Sequence edits in a nanobody designed against MoaD

The target was the molybdopterin synthase subunit MoaD from Micromonosporaceae.

Target sequence: MVTVLLSAGWAHRGQRRFVCPEGTVRDIIREFVATYPAYRRRLLDSAGEPLTYYNVYLDGVLVENADRARVWVGSDSTVAIVPPLAGG

Starting nanobody, numbered sequentially rather than by an antibody scheme: EVQLVESGGGVVQPGGSLRLSCAASGSTLPLNIMYWYRQAAGIERELIATIELDGSTDYVDSVKGRFTISRDNSENTMYLQMNSLRAEDTGLYYCAALQITRTDFDYYWGQGTLVTVSS

Folding the sequences together gives this model.
């Protein structure tokens, strides 16, 4: 299983750590939203594709937006969905 | 708990140079990404430079060629070398960092160091 981490400021009821099946970064985000629909507007566009305003880190390493559909995430890995740091 | 402390700010003339430091304490793990922000009076804080753990850097256009971000992971310290300073570089300069672990990620901010560029 893959661990998905969210920002503390996005957490519902304090939950910021989630478990998802293996897959590409794109598929993990889409499956995460399918399981937790409250995050849809935050994470997916109207076509169901991951939004680009946030960054995704696989085990602490940035995954470029263009690579999200091809980078495979195996078991025991962590996917961090990180919003922009500046509030501007 | 990670704490960031900036130093090296001061008053310089246009065309001058300063070197800012950001010392991180409270973690034995390297910080994944470190940032320099600045804030001029009456303006929103803006990101100016970023450095990743592997040394990869990025800059906004207004500082490219004049500012250089660097880091020393053995000292857990980041630097900003500022050359060819201009009046518009005046502001409060903040260090920030992102730490990503297997179980969470968090942002940390310093308190800022003041840079004044005036004749």
């Amino acid at each position: 299983m893959v661990t998905v981490l969210l920002s503390a400021g996005w957490a519902h009821r304090g939950q910021r750590r989630f478990v998802c099946p293996e897959g590409t970064v794109r598929d993990i985000i889409r499956e995460f939203v399918a399981t937790y629909p409250a995050y849809r507007r935050r994470l997916l566009d109207s076509a169901g594709e991951p939004l680009t305003y946030y960054n995704v880190y696989l085990d602490g390493v940035l995954v470029e937006n263009a690579d999200r559909a091809r980078v495979w995430v195996g078991s025991d890995s962590t996917v961090a969905i990180v919003p922009p740091l500046a509030g501007g | 708990e990670v704490q960031l402390v900036e130093s090296g700010g001061g008053v310089v003339q246009p065309g001058g140079s300063l070197r800012l430091s950001c010392a991180a304490s409270g973690s034995t793990l390297p910080l994944n990404i470190m940032y320099w922000y600045r804030q001029a009076a009456g303006i929103e804080r803006e990101l100016i430079a970023t450095i990743e753990l592997d040394g990869s850097t990025d800059y906004v256009d207004s500082v490219k060629g004049r500012f250089t971000i660097s880091r020393d992971n053995s000292e857990n310290t980041m630097y900003l070398q500022m050359n060819s300073l201009r009046a518009e570089d005046t502001g409060l300069y903040y260090c920030a960092a992102l730490q990503i672990t297997r179980t969470d990620f968090d942002y940390y901010w310093g308190q800022g160091t003041l840079v004044t560029v005036s004749s």

All structures and binding effects below were predicted by a model, and experiments might show something different.

1. R102Q+D104N was predicted to leave the stability of the complex about unchanged, so the starting nanobody remained the working design. In the binder's CDR3 loop, Arg102 had made a backbone hydrogen bond to target Thr78, whereas Gln102 only grazed the surface. Binder Asp104 had formed a salt bridge with target Arg17, and the neutral Asn104 hydrogen-bonded to target Arg16 instead. That new bond may have offset some of the loss.

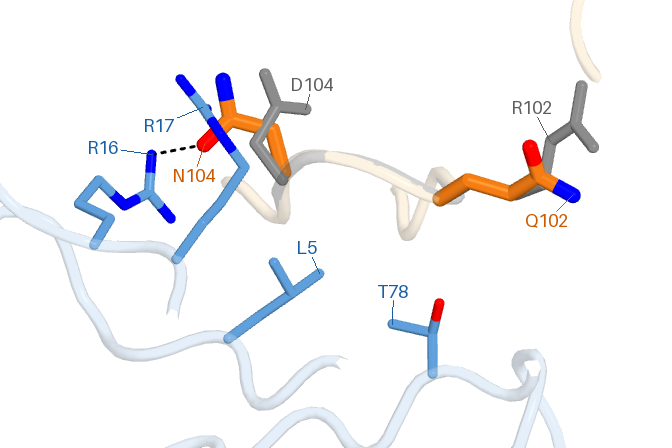
R102Q+D104N near target Leu5, Arg16, Arg17 and Thr78, with old side chains in gray, new ones in orange and target residues in blue. Throughout, dashed lines are the polar contacts of just the one model drawn; the discussion ignores those that don't recur across predictions.

2. L98K+F105Y was predicted to destabilize the complex and was dropped. Binder Leu98 had rested against target Tyr57 and Val82, while binder Phe105 had nestled among target Leu5, Leu6, Ser7 and Ala80 through Pro83. The variant could not be placed reliably on the target. A charge or a hydroxyl can be costly to bury on such a largely nonpolar surface, but this round did not separate the edits.

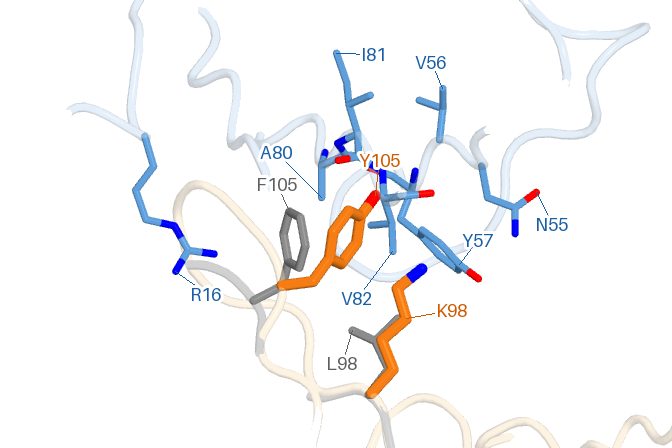
L98K+F105Y laid onto the earlier design's pose, near target Tyr57, Ala80, Ile81 and Val82.

3. L31F+R102K was predicted to stabilize the complex, and both edits entered the working design. Binder position 31, in CDR1, had no persistent contact with the target as either leucine or phenylalanine. Binder Lys102 kept the positive charge but gave up the backbone hydrogen bond to target Thr78, only brushing that residue, Leu5 and Asp76. These contacts did not explain the gain, and neither edit could be credited alone.

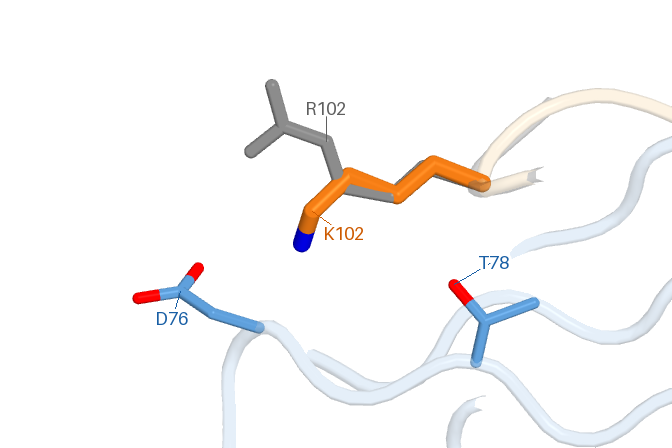
R102K beside target Asp76 and Thr78.

4. T103L made no appreciable difference to predicted stability and was not kept. Binder Leu103 preserved the backbone hydrogen bond that threonine had made to target Arg17, consistent with a contact that depended little on the side chain. Next door, binder Asp104 lost a salt bridge it had made with target Arg16 in the working design, at no evident cost.

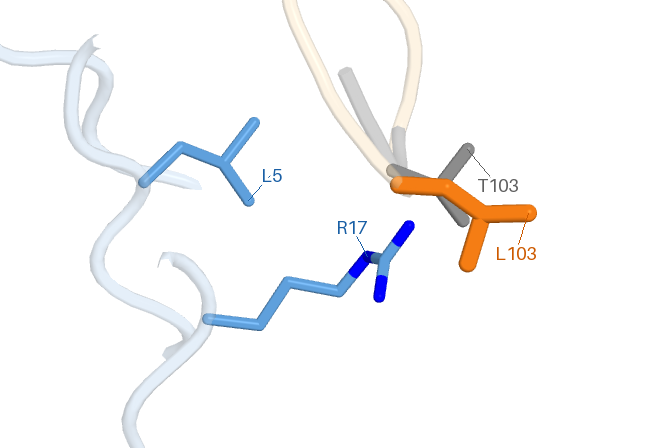
T103L beside target Leu5 and Arg17.

5. The CDR1 edit Y35V was predicted to destabilize the complex and was set aside. Both tyrosine and valine touched target Leu85, though the smaller valine probably covered it less fully. Elsewhere, binder Tyr37 gained hydrogen bonds to the backbone of target Leu85 and Ala86, while binder Asp104 lost its salt bridge with target Arg17. Added hydrogen bonds thus did not guarantee a better design.

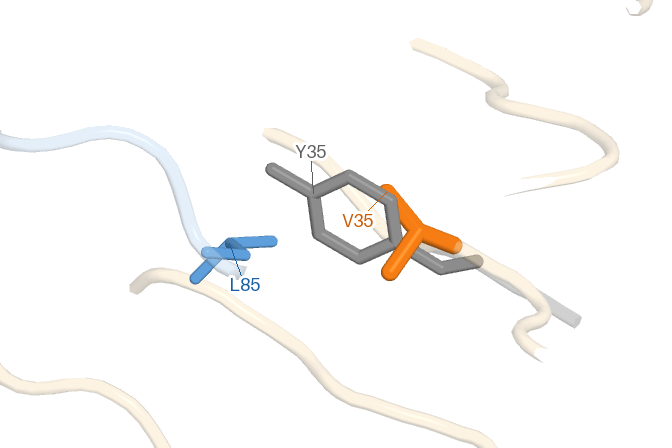
Y35V beside target Leu85.

6. T101F was also predicted to destabilize the complex, so threonine stayed. At binder position 101, either side chain merely skimmed target Leu5, and the large ring brought no real packing. Binder Tyr37 and Lys102 gained hydrogen bonds, but binder Asp104 lost its salt bridge with target Arg17 and binder Phe105 lost touch with target Pro83. The cost may have come indirectly, through a shift in the loop.

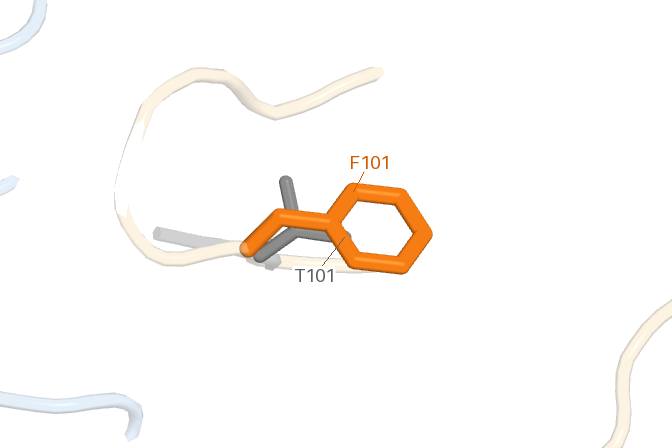
T101F, with no target residue close enough to be drawn.

7. F105T was predicted to destabilize the complex and was discarded. Binder Phe105 had spanned target Leu5 through Ser7 and Ala80 through Pro83, with a backbone hydrogen bond to target Arg16. The short threonine reached only Leu5 and Val82, and binder Thr103 and Asp104 both let go of target Arg17. This suggested that the ring filled a nonpolar site and also held the neighboring loop residues in place.

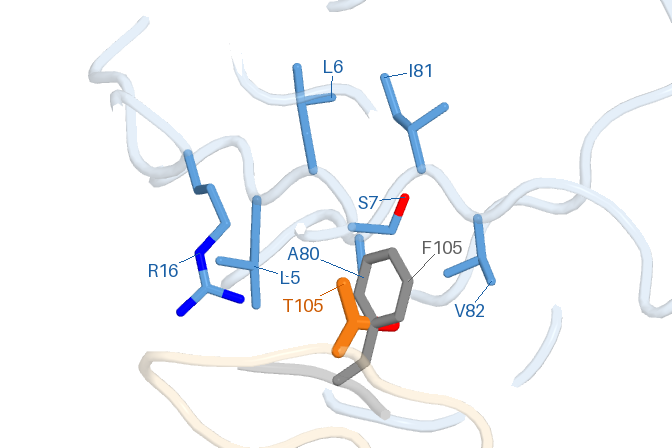
F105T among target Leu5, Leu6, Ser7, Arg16, Ala80, Ile81 and Val82.

8. L98W+D104W was predicted to destabilize the complex severely, and the working design stood. Binder Leu98 had lain against target Tyr57 and Val82, and binder Asp104 had paired with target Arg16 and Arg17. No dependable bound arrangement emerged for the variant. Crowding by the bulky tryptophans and removal of the negative charge were both plausible causes, but they could not be told apart.

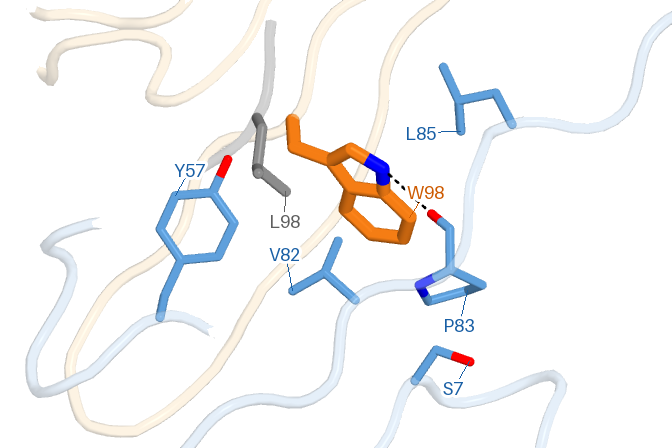
L98W near target Ser7, Tyr57, Val82, Pro83 and Leu85.

9. Y107V was predicted to destabilize the complex and was not adopted. Binder Tyr107, in CDR3, had leaned on target Val82 and Leu85 and hydrogen-bonded to the backbone of target Pro83. Valine, shorter and without a hydroxyl, retained only the Leu85 contact. The lost interactions may have mattered here because nothing was gained elsewhere to replace them.

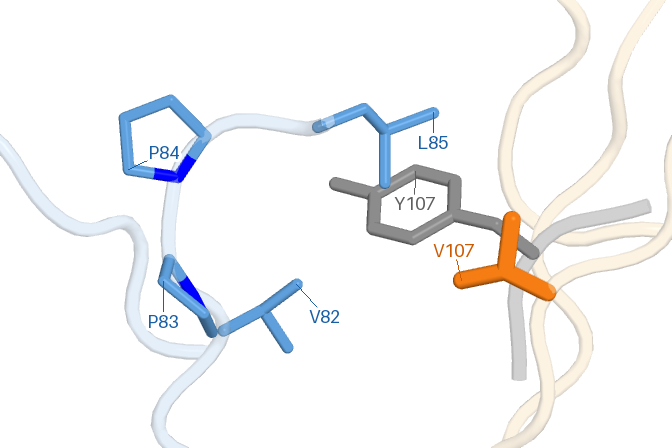
Y107V beside target Val82, Pro83, Pro84 and Leu85.

10. With L98Y+T101S, predicted stability stayed about level, and neither edit was carried forward. Binder Tyr98 left target Tyr57, kept Val82, and reached Leu85 and the backbone of Pro83, to which it hydrogen-bonded. Binder Ser101 lightly touched target Asp59 and Gly60. Elsewhere, binder Lys102 gained contact with Asp59, while binder Asn32 and Ile100 lost theirs with Gly60, and Phe105 with Pro83. Gains and losses appeared to cancel.

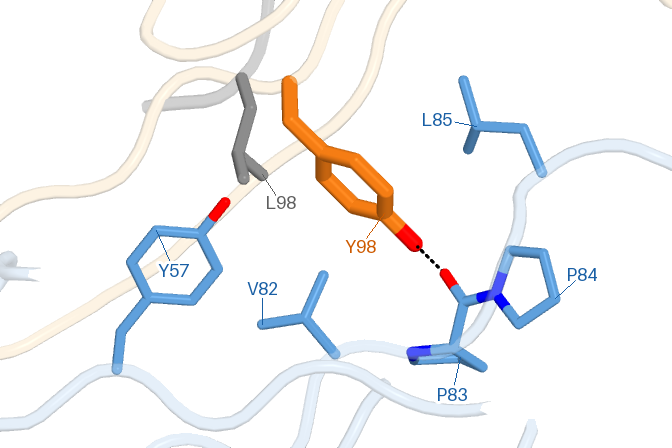
L98Y near target Tyr57, Val82, Pro83, Pro84 and Leu85.

11. Y107P was predicted to be roughly neutral, and tyrosine was retained. Like valine, proline at binder position 107 touched only target Leu85, but this time the interface rearranged. Binder Arg45 met target Gly87, binder Glu52 hydrogen-bonded to target Tyr57, and binder Asp106 formed a salt bridge with target Arg16. These gains may have compensated for the missing tyrosine, for the lost packing of binder Leu98, and for the broken bridge between binder Asp104 and target Arg17.

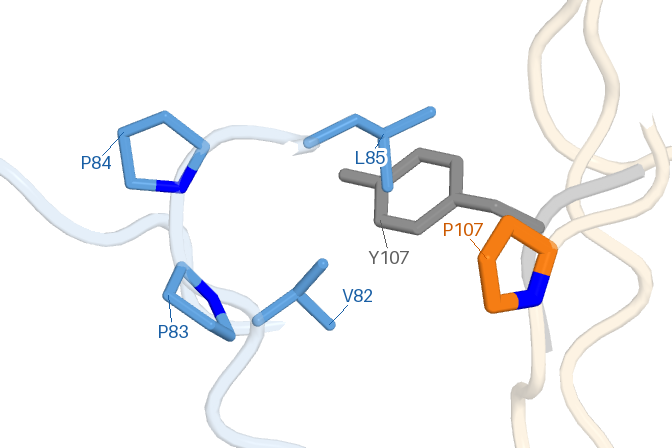
Y107P beside target Val82, Pro83, Pro84 and Leu85.

12. Q99L was predicted to stabilize the complex and joined L31F and R102K in the working design. Neither glutamine nor leucine at this CDR3 position made lasting contact with the target, so the contacts offered no explanation. An effect on the loop's own shape or internal packing was possible, but remained conjecture.

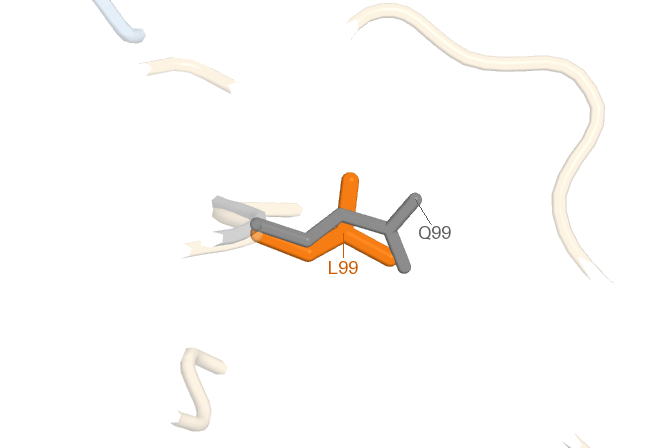
Q99L, with no target residue close enough to be drawn.

13. Y107L was predicted to destabilize the complex strongly and was rejected. Binder Leu107 held on to target Leu85 but lost the packing against Val82 and the hydrogen bond to the Pro83 backbone. Binder Asp104 also lost its salt bridge with target Arg17. No compensating contacts appeared as they had with proline, suggesting that a nonpolar side chain alone could not stand in for this tyrosine.

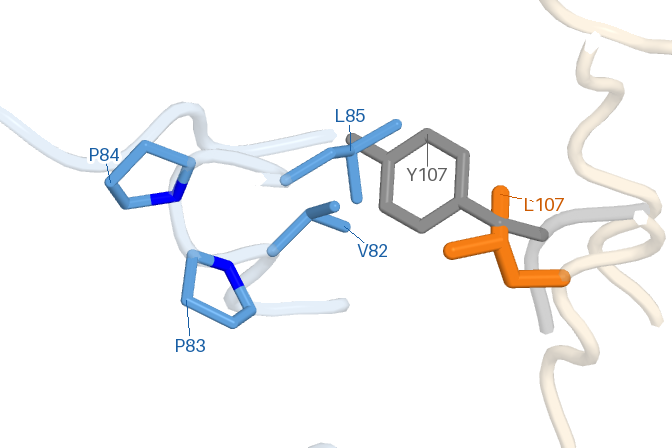
Y107L beside target Val82, Pro83, Pro84 and Leu85.

14. On its own, F105Y was predicted to destabilize the complex, so phenylalanine stayed. Binder Tyr105 kept most of the old packing, apart from target Pro83, and added hydrogen bonds to the backbone of target Ser7 and Ile81. A buried hydroxyl needs room and must shed its water, and the new bonds may not have repaid those costs.

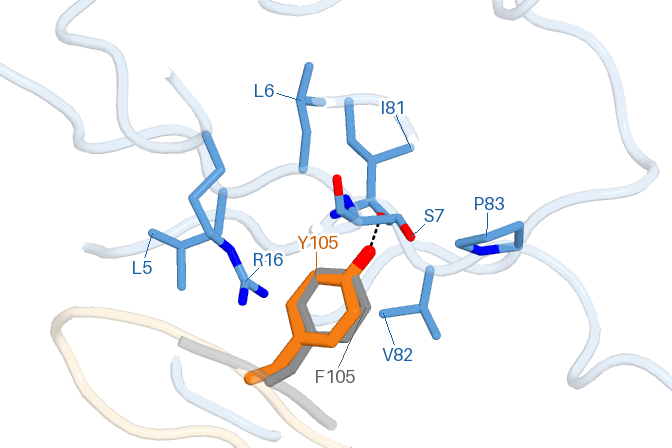
F105Y among target Leu5, Leu6, Ser7, Arg16, Ile81, Val82 and Pro83.

15. I100L+F105Y was predicted to destabilize the complex greatly, and both edits were dropped. Binder Tyr105 made the same contacts as in the previous round. Binder Ile100 had rested on target Tyr57, and Leu100 reached target Ala80 as well, while binder Glu52 gained contact with target Leu62. Because the penalty exceeded that of F105Y alone, the leucine appeared to add a cost despite the extra contacts.

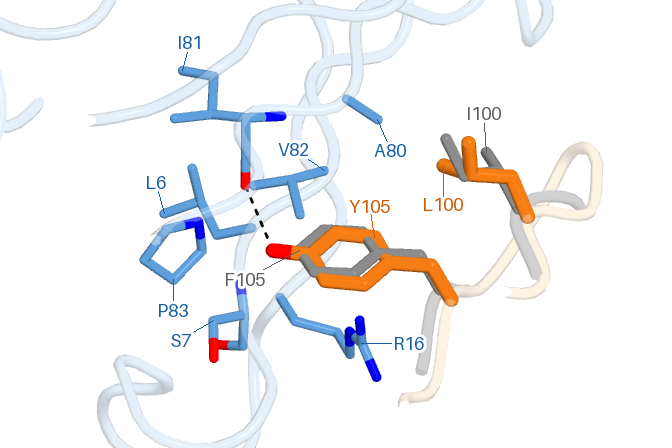
I100L+F105Y near target Leu6, Ser7, Arg16 and Ala80 through Pro83.

16. I100L alone was predicted to destabilize the complex and was not kept. Binder Leu100 again added target Ala80 to the existing Tyr57 contact, so lost contacts could not account for the result. Isoleucine branches at the beta carbon, next to the backbone, whereas leucine branches one carbon farther out. That shape may have suited the loop or the target surface less well.

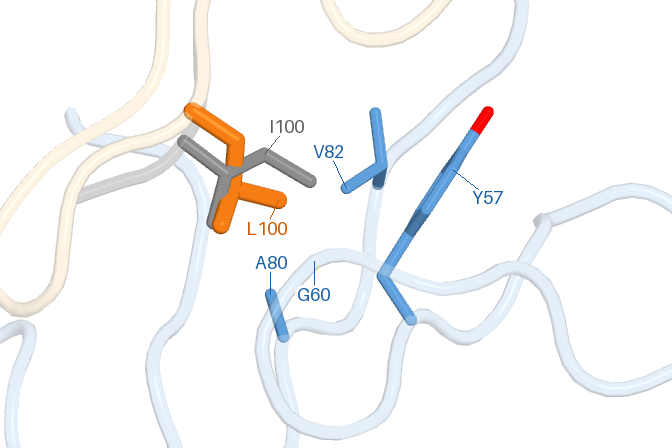
I100L near target Tyr57, Gly60, Ala80 and Val82.

17. I100V was predicted to stabilize the complex and was taken into the working design. Binder Val100 stayed against target Tyr57 and also met Gly60. Binder Tyr37 gained a hydrogen bond to the backbone of target Leu85, and binder Lys102 settled against target Asp59, although binder Thr103, Phe105 and Tyr107 each lost some packing. Taken with the leucine result, this suggested a preference for a compact, beta-branched side chain.

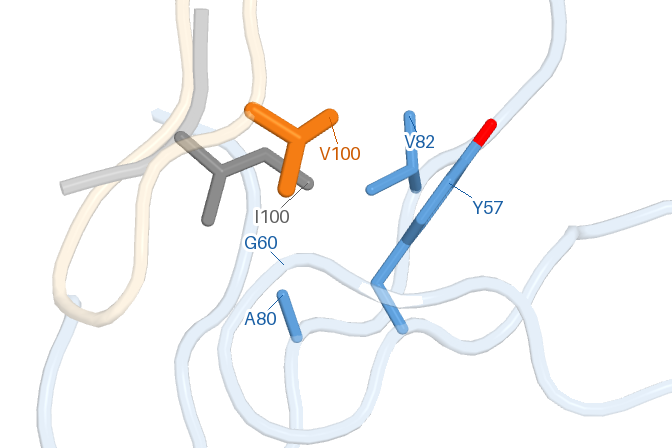
I100V near target Tyr57, Gly60, Ala80 and Val82.

18. D104P was predicted to destabilize the complex sharply, so aspartate remained. Binder Asp104 had formed salt bridges with target Arg16 and Arg17, and the variant had no trustworthy placement on the target. Proline removes the charge, restricts the backbone and lacks an amide hydrogen. Since neutral asparagine had been tolerated alongside R102Q in round 1, distortion of the loop may have mattered more than charge alone.

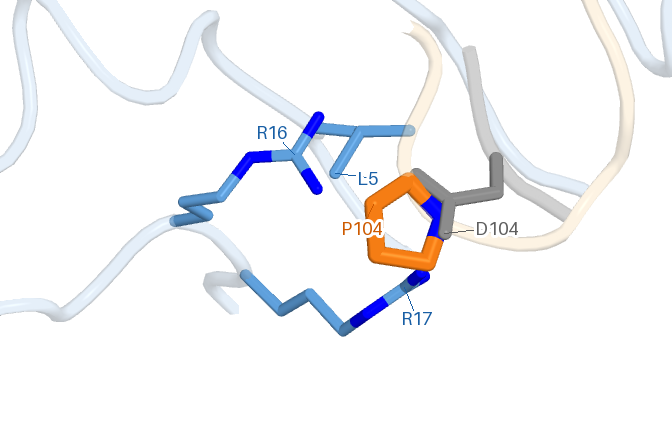
D104P laid onto the earlier design's pose, near target Leu5, Arg16 and Arg17.

19. Y35I+F105K was predicted to destabilize the complex by a wide margin and was discarded. Binder Tyr35 had covered target Leu85, and binder Phe105 had occupied the site around target Leu5 and Val82. The variant's position was too uncertain to assign contacts. A charged lysine probably suited that site poorly, but losing the ring at position 35 had also been unfavorable in round 5, so either edit could have contributed.

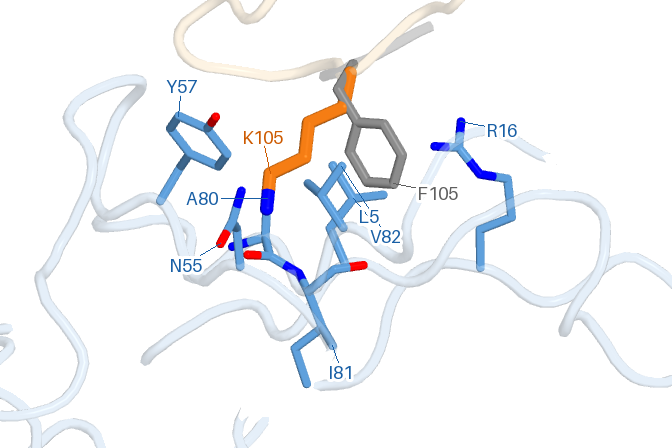
F105K laid onto the earlier design's pose, near target Leu5, Tyr57, Ala80, Ile81 and Val82.

The best design overall was the working design from round 17, carrying L31F+Q99L+I100V+R102K. Together, these edits were predicted to stabilize the complex greatly relative to the start, and the interface was modelled with moderate confidence.

Final sequence: EVQLVESGGGVVQPGGSLRLSCAASGSTLPFNIMYWYRQAAGIERELIATIELDGSTDYVDSVKGRFTISRDNSENTMYLQMNSLRAEDTGLYYCAALLVTKTDFDYYWGQGTLVTVSS

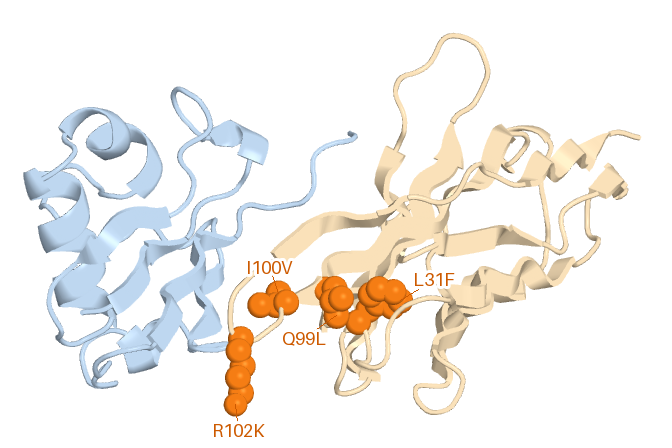
The whole final complex, with the target in pale blue, the binder in pale orange and side chains that differ from the start as orange spheres.

Against MoaD, the predictions favored a mostly nonpolar interface carried by CDR3. Binder position 105 did best with phenylalanine, set between target Leu5 through Ser7 and Ala80 through Val82. Binder Leu98 covered target Tyr57 and Val82, and position 100 preferred a small, beta-branched valine against Tyr57 and Gly60. The aromatic binder residues Tyr35, Tyr37, Tyr107 and Trp109 gathered around target Leu85, with Tyr37 and Tyr107 also hydrogen-bonding to the target backbone, although Tyr37 and Trp109 were never varied. On the polar side, binder Asp104 paired with target Arg16 and Arg17, supported by a backbone hydrogen bond from Thr103. Leu99 and the combination of Phe31 and Lys102 were also favored in the binder, for reasons the contacts did not reveal.

The predictions argued against a small or more polar side chain at binder position 105, leucine at 100, phenylalanine at 101, proline at 104, valine at 35, and valine or leucine at 107. They favored preserving the aromatic packing and fitting side-chain shape to the surface over simply adding bulk or hydrogen bonds.